The target is a DUF3127 domain-containing protein from Prevotellaceae.

Target sequence: MEFTGKIKVVLPEVSGTSSHGEWKSQQYVVETEEQYPKRLLFEVFGAEKIQQFDIHEGEKVTVSFDPTAREHEGKWFGSNRAWNIVKL

Starting antibody Fv, numbered sequentially along each chain: VH: QVQLKQSGAELMKPGASVKISCKATGYTFANYYMEWVKQRPGHGLEWIGEIYADDGTINYNEKFKGKATLTADTSSNTAYMQLSSLTSEDSAVYYCARDIDWKFPELDLDGMEFWGQGTSVTVSS VL: DIQLTQSPASLSASVGETVTITCRASGNIGKRLAWYQQKQGKSPQLLVYNANYLADGVPSRFSGSGSGTQYSLKINSLQPEDFGNYYCQHVDNGSSTFGGGTKLELK

Here is the predicted structure of the unmutated complex.
């Protein structure tokens, strides 16, 4: 899926340790430039990807992402993980 | 439907190198770790390492550093494992397997949910 | 270095019986343990992840349990398709440990 808009929020990085080793993720809010704006909360997973994409508040981007959800212990967890960012 | 299709059996000479492929279909290849596992007759299963195709992050079992090299090609949805300096101890069936989940910050799920059919490597004199 | 010890190494049972296979870790692994079934000439298949959660499509006659260093796979009312090899697995910080396996045979 794709979403095009202007980066509204850069949230703080989060990190931890798993059986795959140390991980890092960062979430962003992107907003469309239309009469009734829509917002997408998306994530970039991995320290190298976060650095590579180098996303800043106010930038115009197209986000390519995969929406997903998983149930665990009666709760649903969901994410919009970006696999590509194109700066406009 | 998730499917992992591995390359065919290899008959190799000592000292050579071999590259095994694992073509993924039915899911977003870049979002999951791809695992590699060795199985020798009578020796059970050994974890070789994993690759996260999205950013190229690799974790190796220390035992296989210098022996195995993991790569991934997101344009073809294919993971690769190269084995170098082959010896008779490298004769085995090698599996690729997709990790059970993409990473949530609050979840740490571990398991190899989908497996390739295996690639037999035989190293002869 | 975590080592996994499976027991028994071999088990004979009849269709309809209930069996339990154990996996002991040399240190606390915090339920980071998976169980796999491998039938002769086939790839392994995931049964249980994170000690006690069934993988998709796994029959409810399978269950995993345990914590700390002691883990078990229970198979209620064995079916003909349940015979084969069973492996536990833990991956921790670039180390991979599978148990030695348990062969489950028709009696």
């Amino acid at each position: 899926m794709e979403f095009t808009g202007k980066i509204k929020v850069v949230l703080p990085e989060v990190s931890g340790t798993s059986s795959h080793g140390e991980w890092k993720s960062q979430q962003y809010v992107v907003e469309t430039e239309e009469q009734y704006p829509k917002r997408l909360l998306f994530e970039v997973f991995g320290a190298e990807k976060i650095q590579q994409f180098d996303i800043h508040e106010g930038e115009k981007v197209t986000v390519s992402f995969d929406p997903t959800a998983r149930e665990h212990e009666g709760k649903w967890f969901g994410s919009n993980r970006a696999w590509n960012i194109v700066k406009l | 439907q998730v499917q992992l299709k591995q390359s065919g059996a290899e008959l190799m000479k000592p000292g050579a190198s071999v590259k095994i492929s694992c073509k993924a279909t039915g899911y977003t290849f870049a979002n999951y770790y791809m695992e590699w596992v060795k199985q020798r007759p009578g020796h059970g299963l050994e974890w070789i390492g994993e690759i996260y195709a999205d950013d190229g992050t690799i974790n190796y079992n220390e035992k296989f550093k210098g022996k195995a090299t993991l790569t991934a090609d997101t344009s073809s949805n294919t993971a690769y494992m190269q084995l170098s300096s082959l010896t008779s101890e490298d004769s085995a069936v090698y599996y690729c397997a997709r990790d059970i989940d993409w990473k949530f910050p609050e979840l740490d799920l571990d398991g190899m949910e989908f497996w390739g059919q295996g690639t037999s490597v035989t190293v002869s004199s | 270095d975590i080592q996994l010890t499976q027991s028994p190494a071999s088990l004979s049972a009849s269709v309809g019986e209930t069996v339990t296979i154990t996996c002991r870790a040399s240190g606390n692994i915090g339920k980071r343990l998976a169980w796999y079934q491998q039938k002769q000439g086939k790839s392994p298949q995931l049964l249980v992840y994170n000690a006690n959660y069934l993988a998709d499509g796994v029959p409810s006659r399978f269950s995993g349990s345990g914590s700390g260093t002691q883990y078990s796979l229970k198979i209620n009312s064995l079916q003909p398709e349940d015979f084969g090899n069973y492996y536990c697995q833990h991956v921790d910080n670039g180390s991979s440990t599978f148990g030695g396996g348990t062969k489950l045979e028709l009696k």

All structures and binding effects here are computed predictions that have not been tested by experiment.

Trial 1. What does heavy Y33W do to the starting design?

Result: Predicted affinity rises, and this becomes the running best. Both rings at this CDR-H1 position rest against target H20, so the broader tryptophan may simply cover the histidine better.

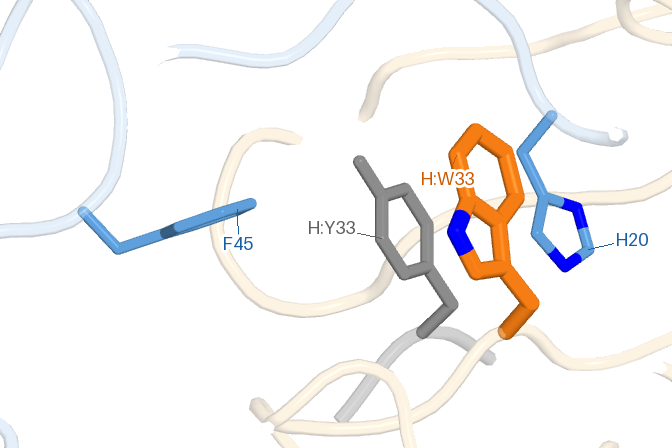
Heavy Y33W near target H20 and F45, with the old side chain gray, the new one orange and target residues blue. The close-ups each come from a single predicted structure, whose polar contacts are dashed; the discussion ignores those that don't recur across predictions.

Trial 2. What follows from heavy W102F + light Y53N + light V91M?

Result: Predicted affinity rises, and all three swaps are kept. In CDR-H3, heavy F102 gives up target W23 but still meets target S18, H20 and F45. Light M91 reaches target H20 as well as S19, while light N53 loses the tyrosine's hydrogen bond to target E73. No single swap can be credited.

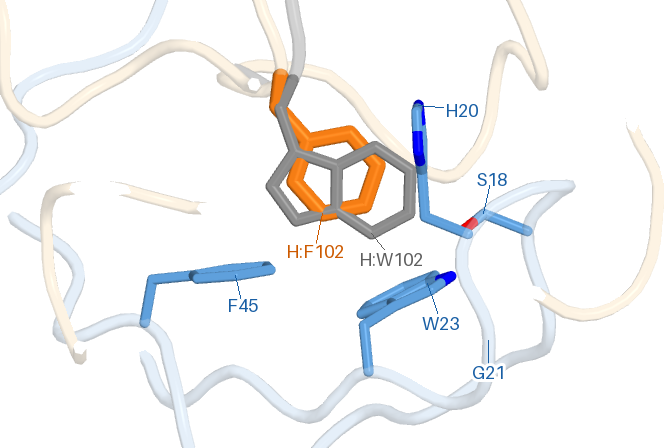
Heavy W102F among target S18, H20, W23 and F45.

Trial 3. How does heavy L109N fare in CDR-H3?

Result: Predicted affinity falls, so the leucine stays. Either side chain lies against target R70, but leucine plausibly suits the arginine's hydrocarbon stem better than a polar amide does.

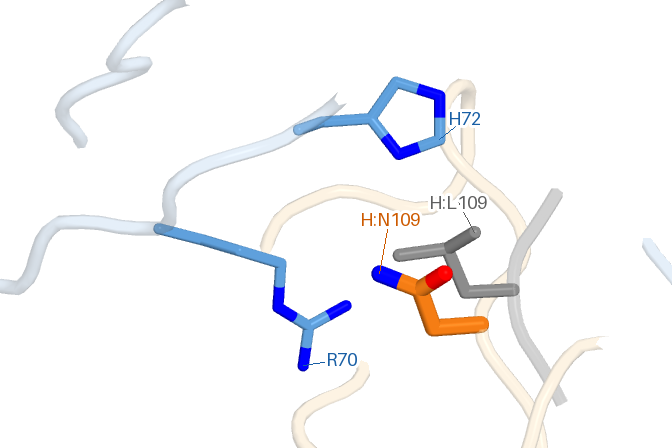
Heavy L109N beside target R70 and H72.

Trial 4. What happens with heavy W33F + heavy D101R + heavy F104D?

Result: Predicted affinity falls sharply, and the set is dropped. Heavy F104 nestles against target T68, A69, R70, F77, G78 and S79, whereas aspartate only grazes target F77. Heavy D101R removes a salt bridge to target R70 and brings positive charge near target R81. Heavy F33 still meets target H20. Lost packing and charge repulsion may both contribute.

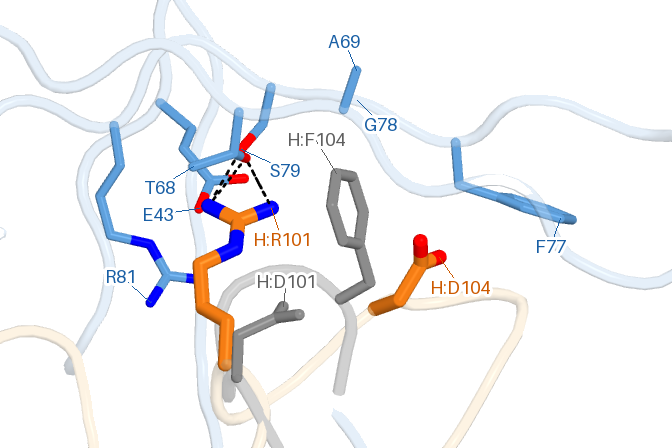
Heavy F104D + heavy D101R near target T68, F77, S79 and R81.

Trial 5. Does heavy F102M make a difference?

Result: Predicted affinity holds about level, and the running best keeps phenylalanine. Methionine lets go of target S18 and H20 but retains packing with target F45 and the backbone hydrogen bond to target R81, suggesting that a ring is optional here.

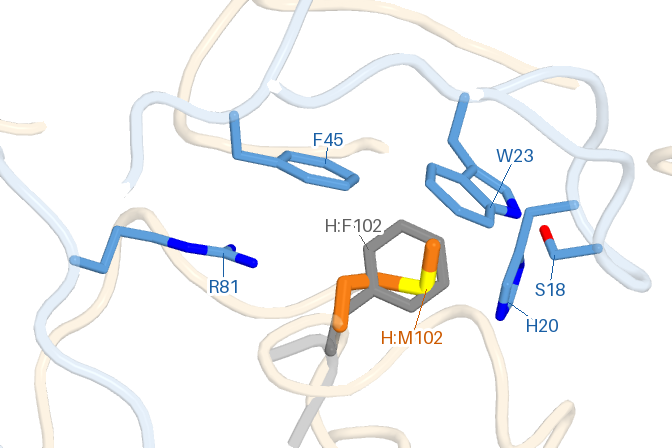
Heavy F102M with target S18, H20, F45 and R81.

Trial 6. What is the effect of heavy K103F in CDR-H3?

Result: Predicted affinity rises, and the swap joins the running best. Both residues lie against target T68 and R81 and hydrogen-bond to the latter through the backbone. A neutral ring is probably a better neighbor for that arginine than a positive lysine.

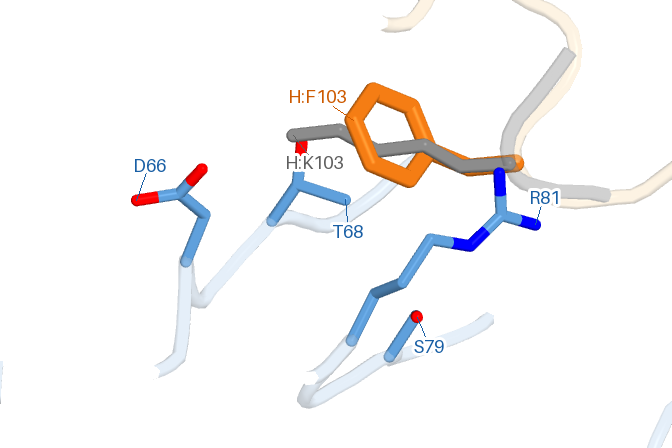
Heavy K103F near target D66, T68, S79 and R81.

Trial 7. Where does heavy E50R + heavy D101N + light Y49H lead?

Result: There is a large fall in predicted affinity, and none is kept. Heavy R50 lacks the glutamate's hydrogen bond to target H20, and heavy N101 trades the salt bridge with target R70 for a hydrogen bond to target H20. Light position 49, in the framework, stays peripheral. Losing the two acids is the likely cause, though their shares are unknown.

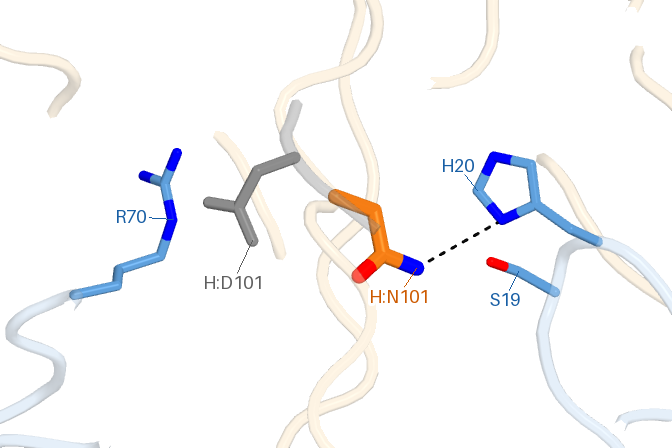
Heavy D101N with target S19, H20 and R70.

Trial 8. What does heavy G56D do in CDR-H2?

Result: Predicted affinity is essentially unchanged, and the glycine stays. Neither residue makes lasting contact with the target, so the added charge has no evident partner.

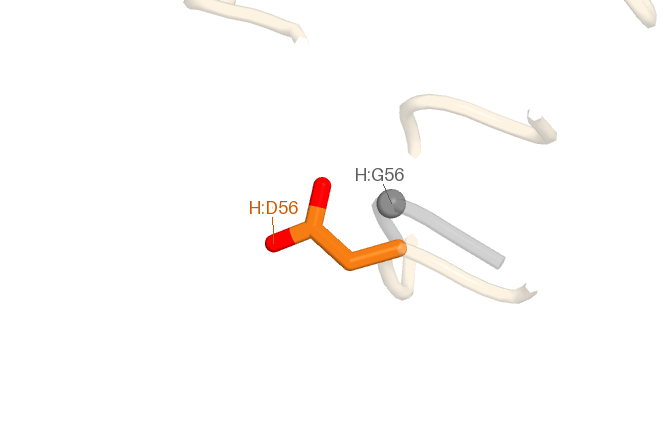
Heavy G56D, with no target residue close enough to draw.

Trial 9. How does heavy F102I + heavy F104N + light D92E compare with the running best?

Result: Predicted affinity falls steeply, and the swaps are discarded. Heavy I102 loses the packing with target S18, H20 and F45 and the backbone hydrogen bond to target R81. Heavy N104 only skims target F77 and G78, and light position 92 remains at the fringe of target S19. Removing both rings probably loosens CDR-H3 from the target's strands.

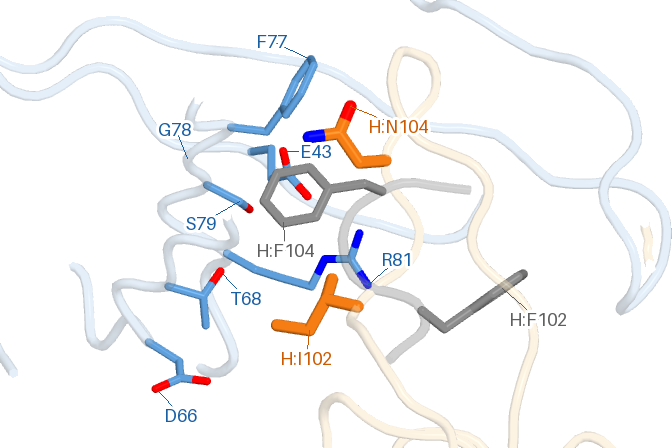
Heavy F104N + heavy F102I near target D66, T68, F77, G78 and R81.

Trial 10. What comes of heavy D99S in CDR-H3?

Result: Predicted affinity stays about the same, and the swap is not adopted. Serine loses the aspartate's hydrogen bond to target H20. New contacts from light R32 and N93 to target S18 may compensate, or the bond may be worth little.

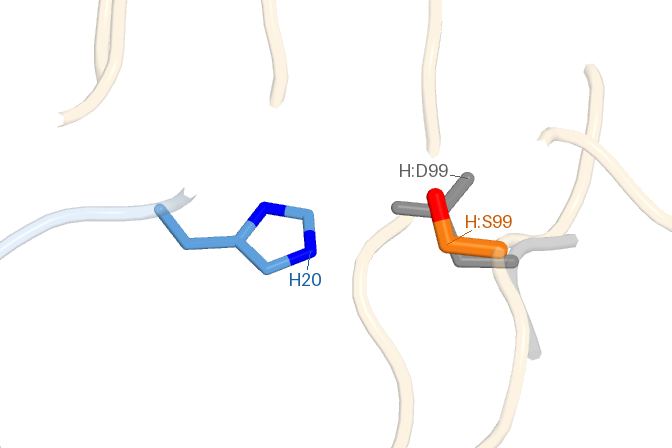
Heavy D99S beside target H20.

Trial 11. What happens with heavy A53P + heavy F102M + light S96G?

Result: Predicted affinity rises, and all three carry forward. Heavy M102 again keeps target F45 and R81 while releasing target S18 and H20. The other two positions have no lasting target contact before or after. Since methionine alone makes no clear difference in trial 5, proline or glycine may help by altering loop shape, but the contacts do not settle this.

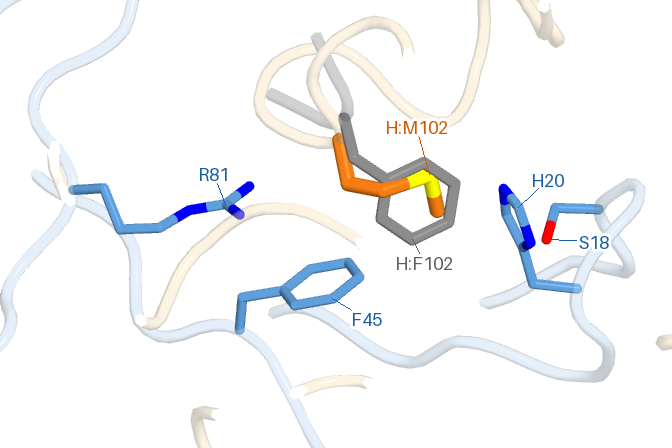
Heavy F102M among target S18, H20, F45 and R81.

Trial 12. How does the design respond to heavy P105I in CDR-H3?

Result: Predicted affinity falls a long way, so the proline remains. Proline sits against target W23 and F45, while isoleucine meets target V14 instead. Heavy M102 also loses its contact with target F45 and its backbone hydrogen bond to target R81. Proline's rigid ring likely both fits the aromatic patch and shapes the loop.

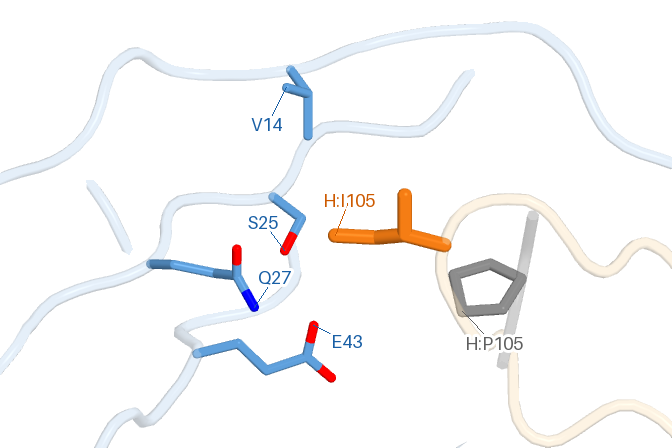
Heavy P105I, with the old binder laid onto the new pose, near target V14, S25, Q27 and E43.

Trial 13. What does heavy D99H change?

Result: Predicted affinity hardly moves, and the aspartate stays. Histidine also hydrogen-bonds to target H20 and adds packing against it, but heavy D110 loses its own bond to that residue. With serine accepted too, this position appears tolerant.

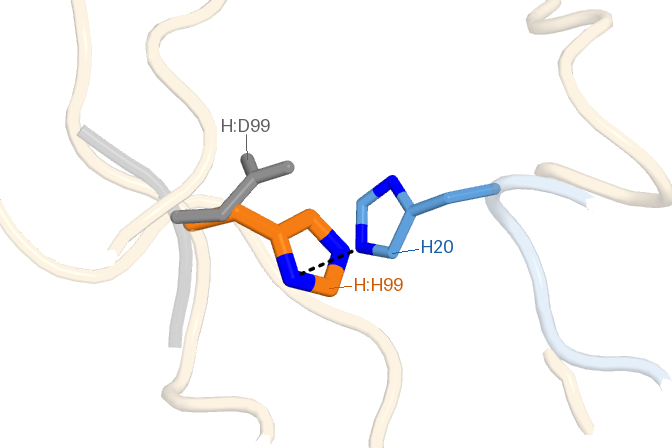
Heavy D99H next to target H20.

Trial 14. Does heavy D54E matter in CDR-H2?

Result: Predicted affinity is about even, leaving the running best as it is. Both acids form a salt bridge with target K49, whose flexible side chain can presumably accommodate either length.

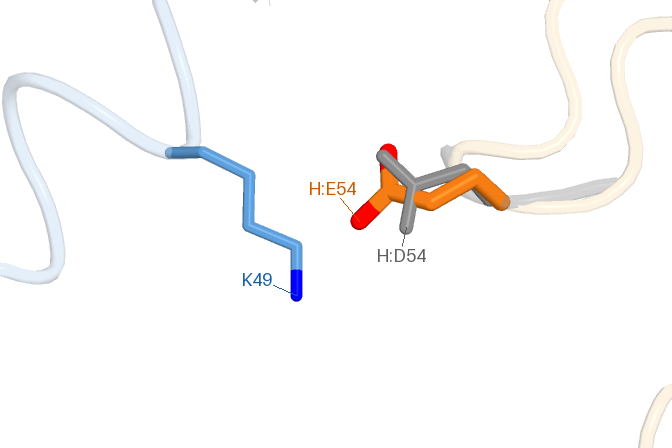
Heavy D54E beside target K49.

Trial 15. What is the effect of heavy E50Q in CDR-H2?

Result: Predicted affinity falls, and the glutamate is retained. Glutamate presses against target H20 and hydrogen-bonds to it, whereas the similarly sized glutamine only brushes it. Arginine also loses this bond in trial 7, which suggests that the carboxylate matters.

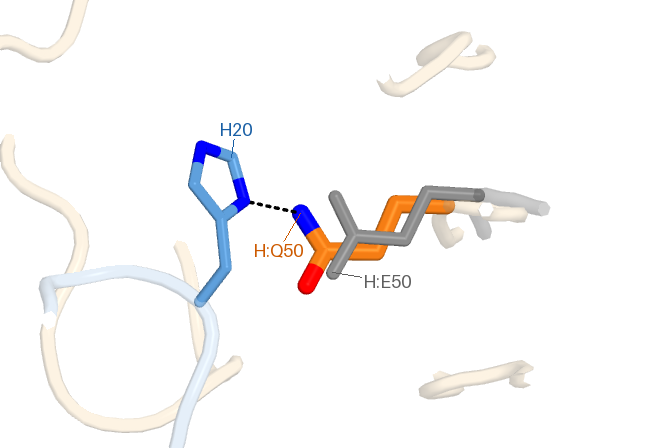
Heavy E50Q with target H20.

Trial 16. What follows from heavy F104Y + heavy P105S + heavy D110S?

Result: Predicted affinity falls sharply, and the set is rejected. Heavy Y104 leaves the phenylalanine's site for target S18, W23 and F45. Heavy S105 keeps target W23 but loses target F45, and heavy S110 lacks the aspartate's hydrogen bond to target H20. CDR-H3 seems to rearrange, and the cost cannot be assigned to one swap.

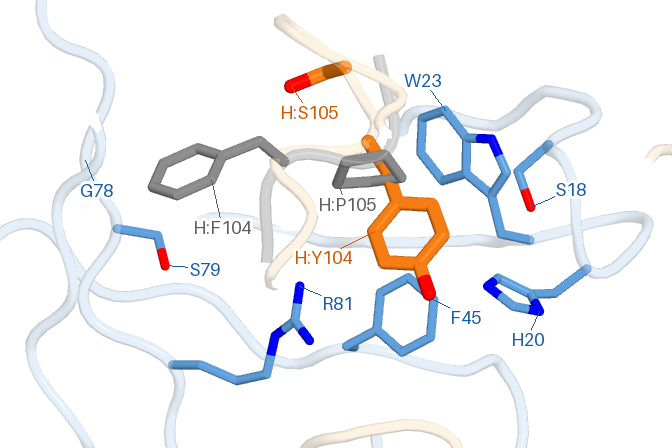
Heavy F104Y + heavy P105S among target S18, W23, F45, G78 and S79.

Trial 17. How does heavy D55E + heavy F104Y + light R32S fare?

Result: The fall in predicted affinity is large, and nothing is kept. This time heavy Y104 occupies the phenylalanine's site and adds hydrogen bonds to the backbone of target T68, A69 and F77. Heavy D55 sits near the like charge of target E48, which heavy E55 only grazes. Light S32 loses the arginine's contacts with target T17 and S18. The new bonds do not rescue the combination, perhaps because burying a hydroxyl has its own cost.

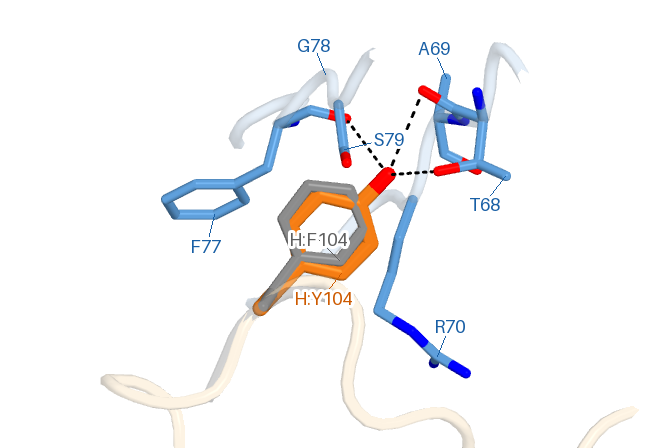
Heavy F104Y with target T68, A69, R70, F77, G78 and S79.

Trial 18. What does light R32S do by itself in CDR-L1?

Result: Predicted affinity falls, so the arginine stays. Arginine hydrogen-bonds to the backbone of target T17 and lies along target S18. Serine, apparently too short, merely brushes target S19. The fall is smaller than in trial 17, implying that one or both heavy swaps add to the loss there.

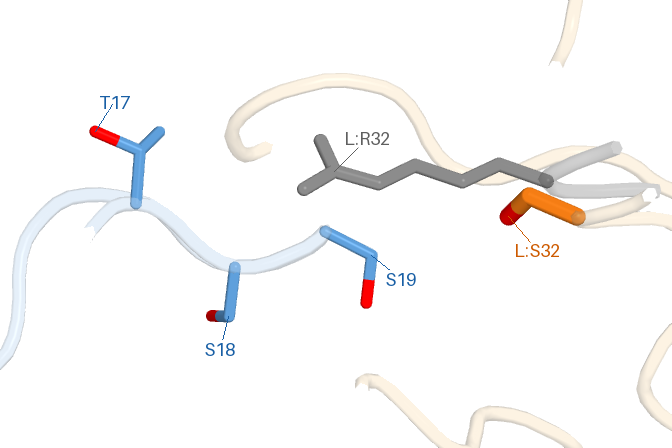
Light R32S near target T17, S18 and S19.

The overall best is the design from trial 11, with predicted affinity far above the start and a confidently modeled interface. Relative to the start, it carries heavy Y33W + heavy A53P + heavy W102M + heavy K103F + light Y53N + light V91M + light S96G.

Final design: VH: QVQLKQSGAELMKPGASVKISCKATGYTFANYWMEWVKQRPGHGLEWIGEIYPDDGTINYNEKFKGKATLTADTSSNTAYMQLSSLTSEDSAVYYCARDIDMFFPELDLDGMEFWGQGTSVTVSS VL: DIQLTQSPASLSASVGETVTITCRASGNIGKRLAWYQQKQGKSPQLLVYNANNLADGVPSRFSGSGSGTQYSLKINSLQPEDFGNYYCQHMDNGSGTFGGGTKLELK

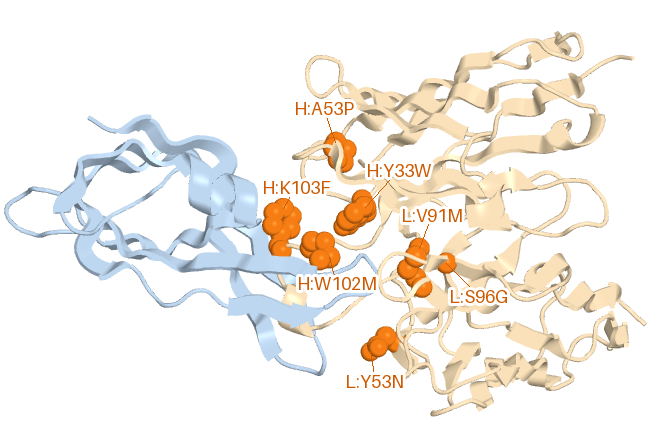
The whole final complex, with the target pale blue, the binder pale orange and side chains that differ from the start as orange spheres.

The predictions favor a largely nonpolar stretch of CDR-H3 laid across the target's strands. That means proline at heavy 105 against target W23 and F45, phenylalanine at heavy 103 against target T68 and R81, and leucine at heavy 109 along target R70. Heavy 102 can meet target F45 with phenylalanine or methionine. Heavy F104 appears central around target R70 and F77: every design replacing it fares far worse, though each also carries other swaps.

Around the target's S18 to H20 loop, the predictions favor tryptophan at heavy 33, glutamate at heavy 50 and the long reach of arginine at light 32. Either acid at heavy 54 pairs with target K49. The salt bridge from heavy D101 to target R70 looks worth keeping, although it is never tested alone. Heavy 56 and 99 tolerate the swaps tried.

The changes to avoid, by these predictions, are polar replacements for the nonpolar contacts of CDR-H3, loss of heavy P105, removal of the charge at heavy 50, and positive side chains beside target R81.